# Tuning a nanobody against ThiS, change by change

The target is the thiamine biosynthesis protein ThiS from Thermoprotei.

Target sequence: MVIVRIIDESIKEVNLECSNKSSVNLHKLIEILELNNDIEYMVISDGKVLDESEDICRYKKVIVTVLAEGG

Starting nanobody (numbered sequentially along the chain): QVQLQESGGGLEQPGGSLRLSCATSGVDVDYWMIGWYRQAPGKQRELVATFIMGDLIRYADFVEGRFTISRDNAKNTVYLQMNGLRPEDTAVYYCHALDLRSYDPDDDEYWGQGTQVTVSS

Co-folded model of the target and the binder:
């Protein structure tokens, strides 16, 4: 089970069940959570941005937010 | 210990300006989110602007270039400069911090007490 904290316009939290043999990357996560396909997201864990291909099920907690730009 | 203390709210006219301050302690800006949310009566708390892991910044769409988030690391203070205020900006504005390295979902998120911003119609 992975805790997914979604920081979009509001803060939401979902428990992701990782019970099968398939990996869950960012694109699959967007599909599962029914997030907006027209928005670019990033996933953060352990203080770093994860690659889009990274298996989210390998982490205890991840943060999903809209892709941010430098300041 | 994490502490967040907001100030700078008040009453303003449409088109006016306010600058909110959030004095922080115990926040590591390189590994945290630190920024601003707001909550109007009867609505859910919503993002306004935030720093993410240092210098990455996100604004909510409704900001439309009117607000600017900034910080002074020497003073451990995060600011929200609010220009072009509208009546719909009336809300309690909260300083928000989230530890992006913490694996403890019960102890990674912190909120200030809030500061009221009221924009008369």
């Amino acid at each position: 089970m992975v805790i997914v904290r979604i920081i979009d316009e509001s803060i939401k939290e979902v428990n992701l069940e990782c019970s099968n043999k398939s990996s869950v990357n960012l694109h699959k996560l967007i599909e599962i959570l029914e997030l907006n396909n027209d928005i670019e997201y990033m996933v953060i864990s352990d203080g770093k941005v994860l690659d889009e291909s990274e298996d989210i099920c390998r982490y205890k907690k991840v943060i999903v937010t809209v892709l941010a730009e430098g300041g | 210990q994490v502490q967040l203390q907001e100030s700078g709210g008040g009453l303003e006219q449409p088109g006016g300006s306010l600058r909110l301050s959030c004095a922080t302690s115990g926040v590591d800006v390189d590994y945290w989110m630190i920024g601003w949310y707001r909550q109007a009566p009867g609505k859910q708390r919503e993002l306004v602007a935030t720093f993410i892991m240092g210098d990455l910044i996100r604004y909510a769409d409704f900001v439309e270039g009117r607000f600017t988030i900034s910080r002074d690391n020497a003073k451990n203070t995060v600011y929200l400069q609010m220009n072009g205020l509208r009546p719909e900006d009336t809300a309690v504005y909260y300083c928000h911090a989230l530890d992006l390295r913490s694996y403890d979902p019960d102890d990674d998120e912190y909120w200030g007490q809030g500061t009221q911003v009221t924009v008369s119609s």

All structures and outcomes below are a structural model's predictions, unverified by experiment.

## 1. I57->G

Binder I57, in CDR2, lay against target G71 and made a backbone hydrogen bond with target E69. Placed in the starting design, I57->G seemed inconsequential for predicted binding and was not kept.

Glycine only grazed target A68 and E69, and binder D55 lost its backbone bond to target G71. The target's C-terminal tail probably contributed little to the grip.

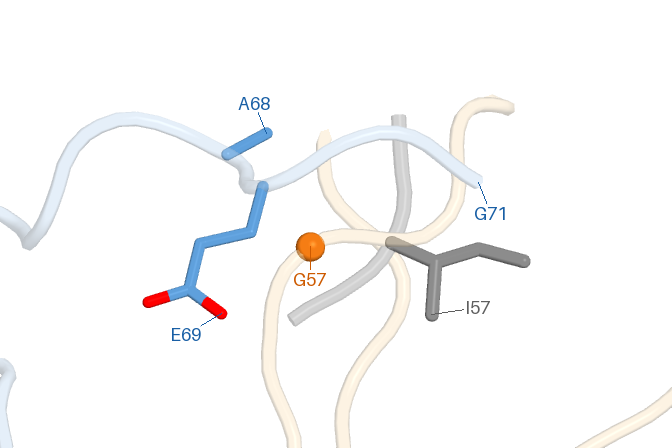
I57->G near target A68, E69 and G71, with the old side chain gray, the new one orange and target residues blue. These views use one predicted model apiece and draw its polar contacts as dashes; the text follows the consensus of the predictions, so the two can differ.

## 2. L100->R, S102->R, P105->R

In CDR3, L100 packed against target I44 and I63 and bonded to the backbone of target G47. Binder S102 made a backbone hydrogen bond to target K61, while binder P105 rested on target I3 and bonded to target R5. The predicted outcome was a looser binder than the current lead, which stayed.

The model found no reliable pose. Arginines plausibly suit neither the hydrophobic isoleucines nor the positive R5 and K61 of the target, but the blame cannot be divided among the changes.

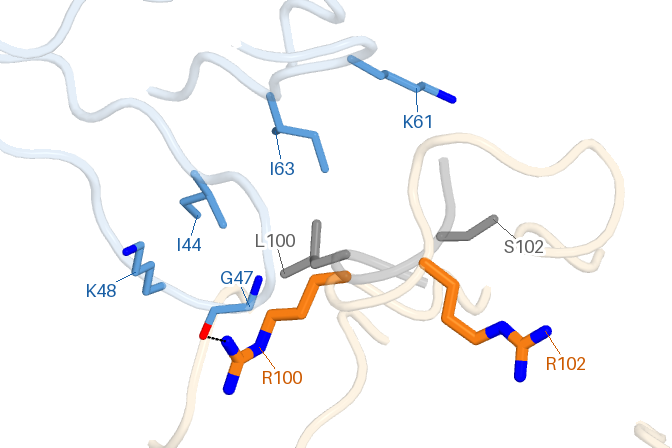
L100->R and S102->R with target I44, G47, K48, K61 and I63.

## 3. Y103->Q

The ring of CDR3 residue Y103 lay against target D46 and K60. The calculations indicated that Y103->Q favored complex formation, and it became the current lead.

Glutamine still leaned on target K60, and it hydrogen-bonded to target S45 and the backbone of K60 and K61. Binder D99 gained a backbone bond to target K61, although a few contacts elsewhere dropped away. A flexible amide, which both donates and accepts hydrogen bonds, probably suited this polar site better than a ring.

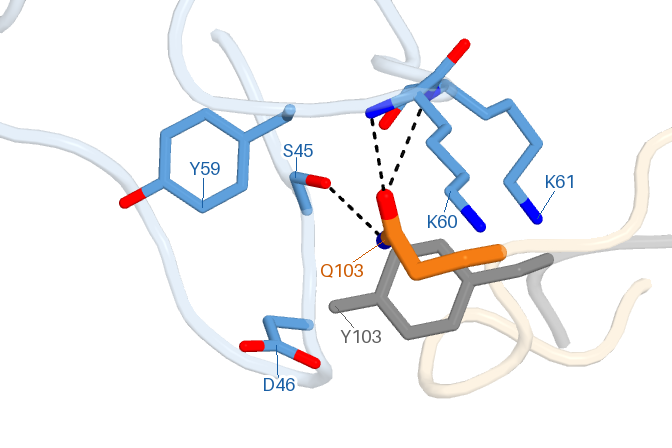
Y103->Q among target S45, D46, Y59, K60 and K61.

## 4. I57->T, S102->G, D108->N

Binder I57 now just brushed target A68, and binder S102 kept its backbone bond to target K61. D108, in CDR3, formed salt bridges with target R5 and K61. Together, the changes appeared strongly unfavorable to predicted binding and were dropped.

No dependable pose emerged. Asparagine lacks the charge those salt bridges need, and glycine may have loosened the loop. Either could explain the result, and neither was tested alone.

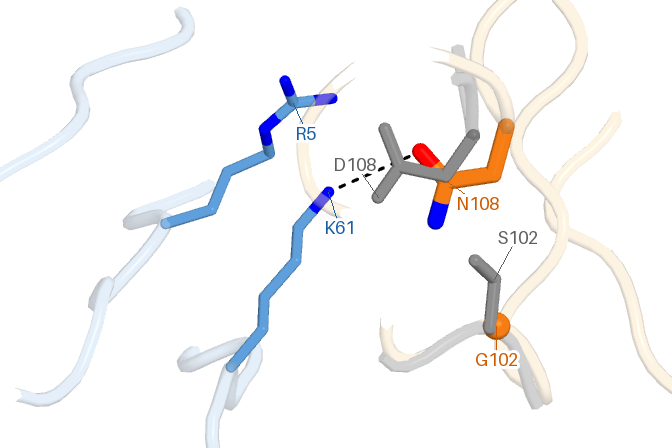
D108->N and S102->G beside target R5 and K61.

## 5. L100->F

In the current lead, binder L100 touched target I44 and made backbone hydrogen bonds with target D46 and G47. This candidate was predicted to bind more loosely and was set aside.

Phenylalanine kept those contacts and also reached target I63. However, binder D99 lost its bond to target K61, and binder Q103 came off target K60. In this version of the loop, fitting the ring may have cost its neighbors more than it gained.

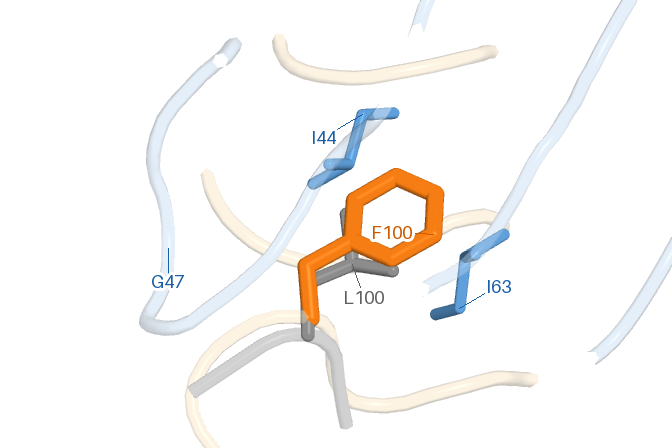
L100->F with target I44, G47 and I63.

## 6. S102->T

Binder S102 met the target through its backbone hydrogen bond to K61. By the calculations, S102->T favored the complex, and it was carried forward.

Threonine made the same bond, while binder I52 regained target M42 and binder L100 regained target I63. The benefit was probably indirect: a beta-branched side chain restricts the backbone and may have steadied CDR3.

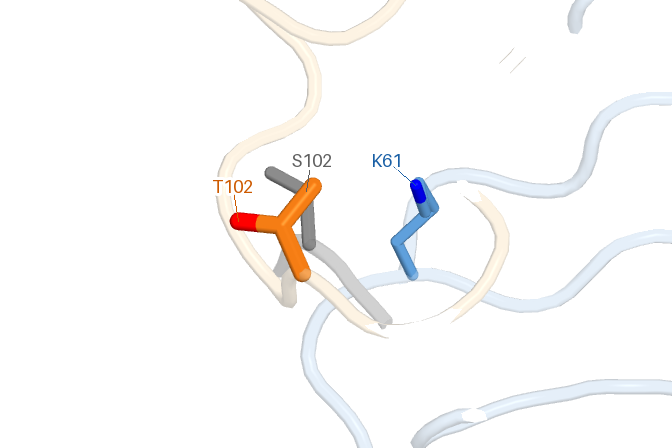
S102->T next to target K61.

## 7. L56->M, L100->F

L56, in CDR2, skimmed target M42 and the tail from A68 to G71. Binder L100 packed against target I44 and I63, with backbone bonds to target D46 and G47. In the current lead, the pair looked highly unfavorable to predicted binding and was discarded.

Methionine settled on target M42, and phenylalanine kept both isoleucines but lost the bond to target D46. Binder L98 gained target R5, yet binder Y31 left target G47 and binder R58 let go of target I7 and D8. Those scattered losses suggest a shifted fit, though this candidate could not separate the changes.

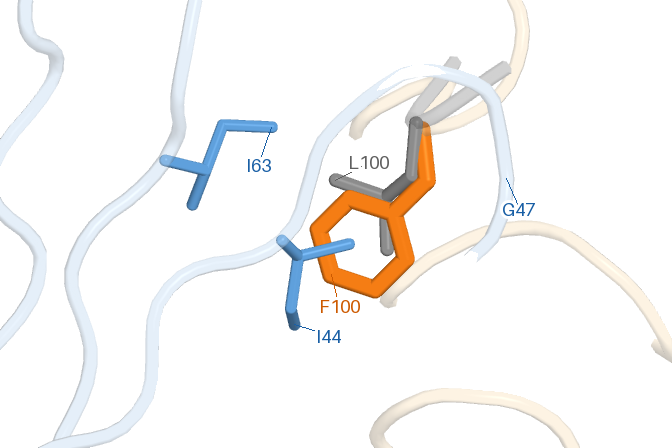
L100->F against target I44, G47 and I63.

## 8. H96->R, R101->W, E109->Q

Within CDR3, H96 rested on target I11, R101 lay over target G47, and E109 grazed target I11. The model predicted a looser binder, so the current lead stood.

Arginine lost target I11 and only brushed I7. Tryptophan stayed on target G47, and glutamine lightly touched target R5 and E13. Binder Y31 and M53 both left target G47, perhaps crowded by the tryptophan, and binder D61 came close to the like-charged target E9. No single change could be held responsible.

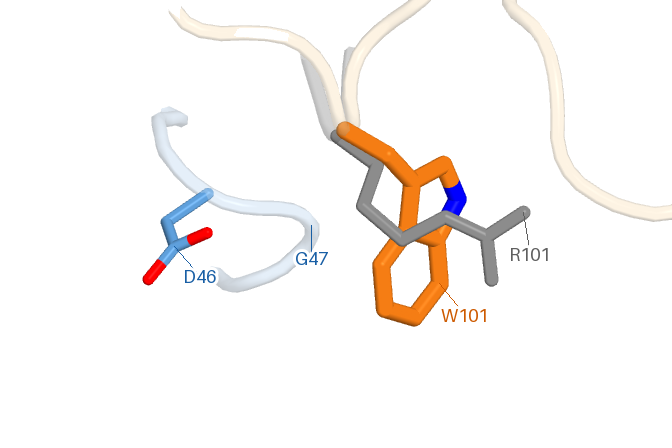
R101->W beside target D46 and G47.

## 9. L100->F

This change was now made alone in the T102 lead, where binder L100 contacted target I44 and I63 and bonded to the backbone of D46 and G47. The calculations indicated that it strongly disfavored complex formation, and it was not kept.

The ring lay on target I44 and G47, without the I63 contact or the D46 bond. Binder Y31 lost target G47, and binder I52 lost target M42. Again, this background seemed unable to take the ring without giving up other contacts, and L56->M was not needed for a large predicted loss.

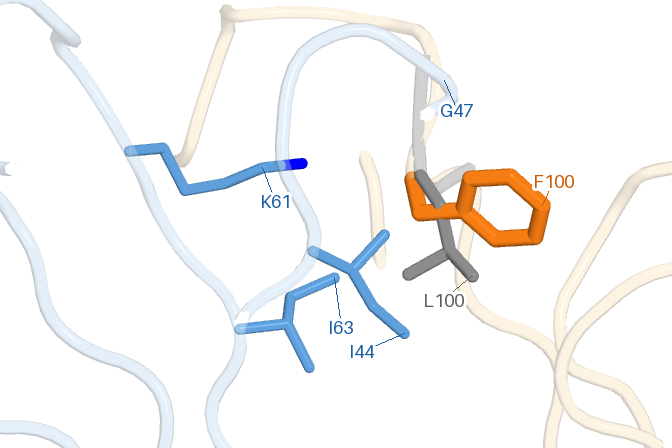
L100->F with target I44, G47, K61 and I63.

## 10. L56->G

Binder L56 had only glancing contact with target M42 and the C-terminal tail. Removing its side chain seemed to make little difference to predicted binding, and the current lead kept leucine.

Glycine just grazed target G70. As with position 57, this part of CDR2 apparently carried little load.

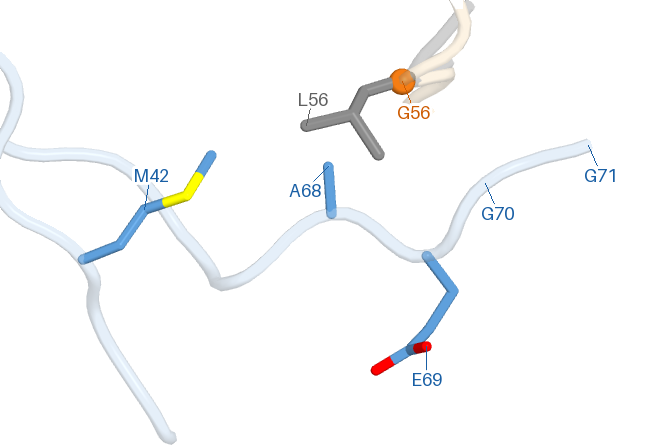
L56->G near target M42, A68, E69, G70 and G71.

## 11. L98->K

L98, in CDR3, packed against target I63, a hydrophobic strand residue. The predicted result was a much looser binder, and the change was rejected.

The model could not place this candidate with confidence. Lysine would put a charge against the isoleucine, close to the target's positive R5 and K61, so the cost of burying it and the repulsion probably both counted.

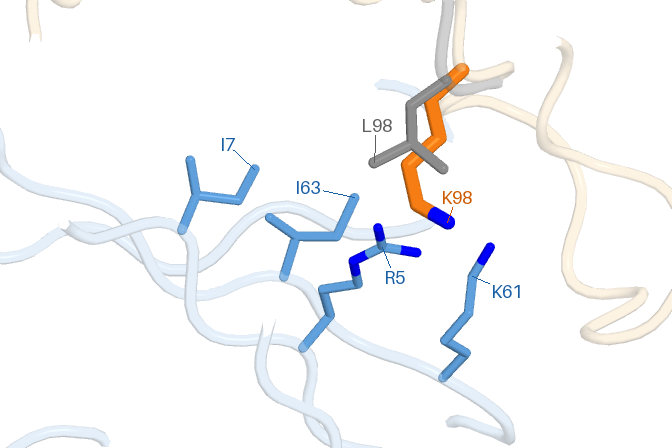
L98->K with target R5, I7, K61 and I63.

## 12. R101->K, D107->K, E109->Q

Binder R101 lay on target G47, binder D107 had no stable target contact, and binder E109 brushed target I11. The calculations indicated that these CDR3 changes favored complex formation, and all were carried forward.

K101 stayed on target G47, K107 made no lasting contact, and Q109 grazed target R5 and I11. Binder R58 gained a hydrogen bond to the backbone of target D8, and binder L98 gained packing against target R5. A less negative loop may suit a target with many acidic residues, but the credit belongs to the set.

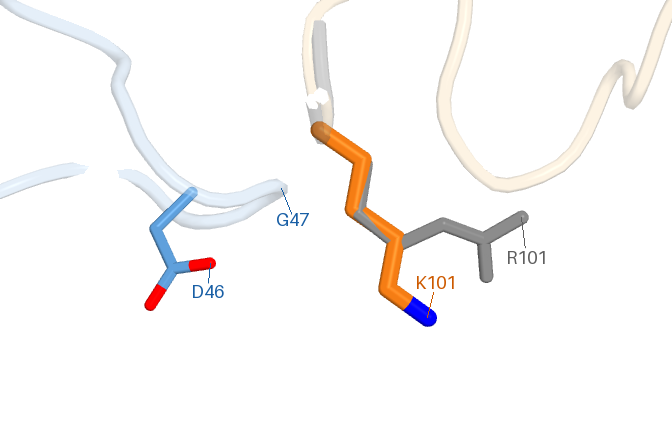
R101->K beside target D46 and G47.

## 13. W32->Y, I34->V

Neither W32 nor I34, both in CDR1, touched the target consistently. Placed in the current lead, the two smaller side chains appeared favorable to predicted binding and were kept.

The new residues made no steady contact either. Binder R58 lost a hydrogen bond to target T65, and binder H96 came off target I11. The contacts did not explain the gain, though altered packing within the nanobody is a possibility.

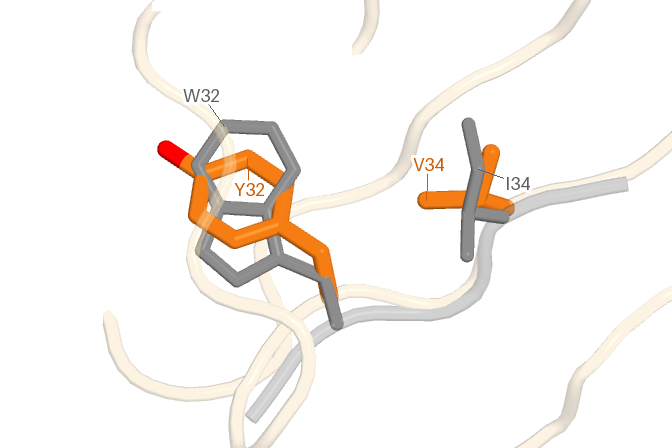
W32->Y and I34->V, with no target residue close enough to be drawn.

## 14. D108->R

Binder D108 formed salt bridges with target R5 and K61 and also packed against the latter. This candidate was predicted to bind far more loosely than the current lead and was dropped.

No trustworthy pose was found. Reversing the charge presumably replaced attraction with repulsion. That also fits candidate 4, where the charge was removed alongside other changes.

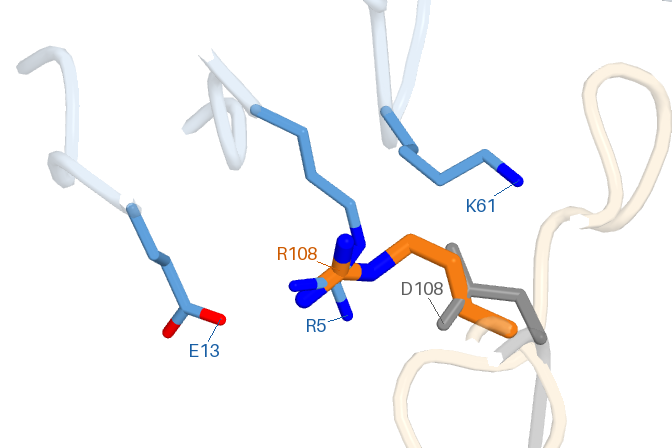
D108->R laid onto the earlier design's pose, with target R5, E13 and K61.

## 15. L100->F

The current lead now carried the changes from candidates 12 and 13. Binder L100 still packed against target I44 and I63 and bonded to the backbone of D46 and G47. Here the calculations indicated that L100->F favored the complex, and it was adopted.

The ring lay on target I44 and G47, as in candidate 9, but kept the backbone bonds to both D46 and G47. Binder M33 moved from target I7 to I63, which position 100 had vacated. Binder M53 gained target V49, and binder R58 recovered its bond to target T65. The intervening changes may have let the neighbors repack around the ring, although which of them mattered is unknown.

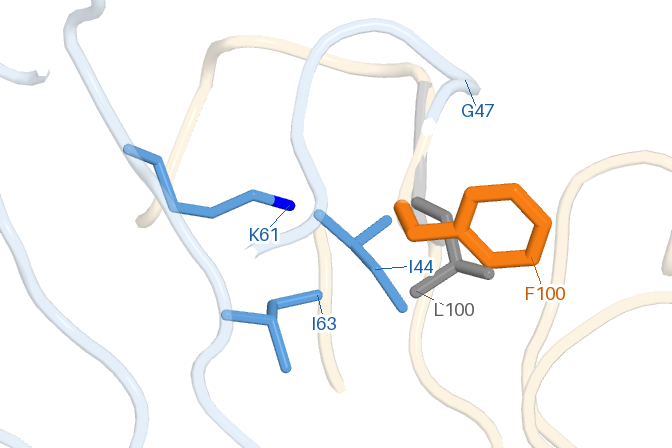
L100->F among target I44, G47, K61 and I63.

## 16. Q103->G

Binder Q103 hydrogen-bonded to target S45 and the backbone of K60, and packed against target Y59 and K60. Q103->G seemed very unfavorable to predicted binding, so glutamine stayed.

Glycine merely brushed target D46, K60 and K61. Binder Y31, Y37 and L56 also lost their packing on target G47, S10 and M42, respectively. With tyrosine and glycine both faring worse, the amide's hydrogen bonds probably helped anchor the loop.

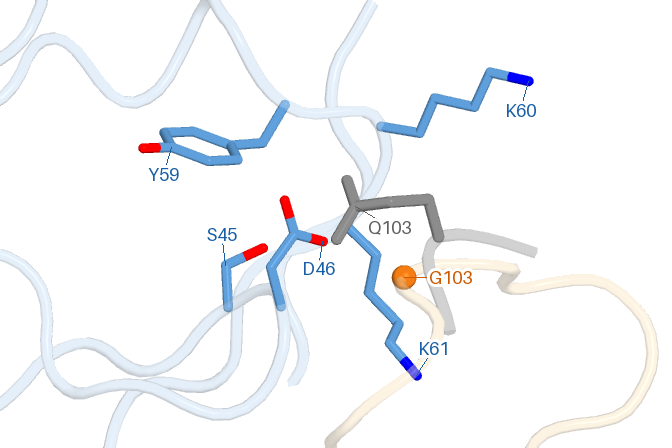
Q103->G with target S45, D46, Y59, K60 and K61.

## The best design and what ThiS wants

The best design was candidate 15, which combined W32->Y, I34->V, L100->F, R101->K, S102->T, Y103->Q, D107->K and E109->Q. It was predicted to bind far better than the start, with a confidently modelled interface.

Final sequence: QVQLQESGGGLEQPGGSLRLSCATSGVDVDYYMVGWYRQAPGKQRELVATFIMGDLIRYADFVEGRFTISRDNAKNTVYLQMNGLRPEDTAVYYCHALDFKTQDPDKDQYWGQGTQVTVSS

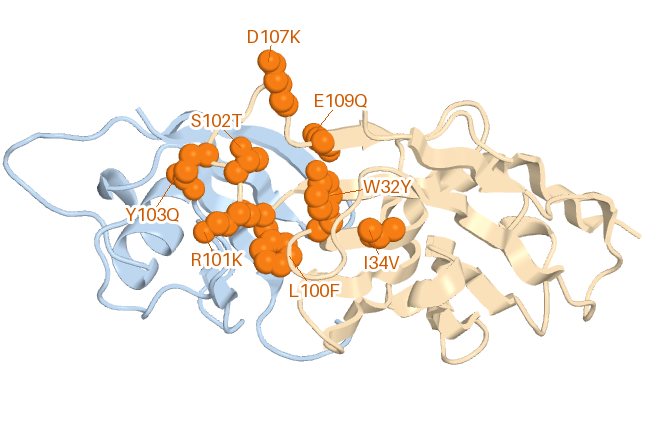
The final complex, with the target pale blue, the binder pale orange and side chains that differ from the start as orange spheres.

The predictions favor an interface carried mainly by CDR3. Binder position 98 wants a hydrophobic side chain against target I63, and 108 wants an acid facing target R5 and K61. Position 103 is best served by an amide that can bond to target S45 and the K60 backbone, and threonine beats serine at 102. Position 100 suits a hydrophobic residue on target I44 that preserves the backbone bonds to D46 and G47. Phenylalanine was favored there only in the latest background, so a rejected change can be worth retesting.

Around that core, the final model has binder K101 in a salt bridge with target D46, binder P105 on target I3, binder R58 bonded to target I7 and T65, and framework Y37 and W111 on target I11. These contacts were not tested individually. Binder positions 56 and 57, near the target's tail, each tolerated glycine.

The predictions argue against positive charge at binder 98 or 108, stripping the side chain from 103, and adding bulk at 100 where the neighbors cannot keep their hold.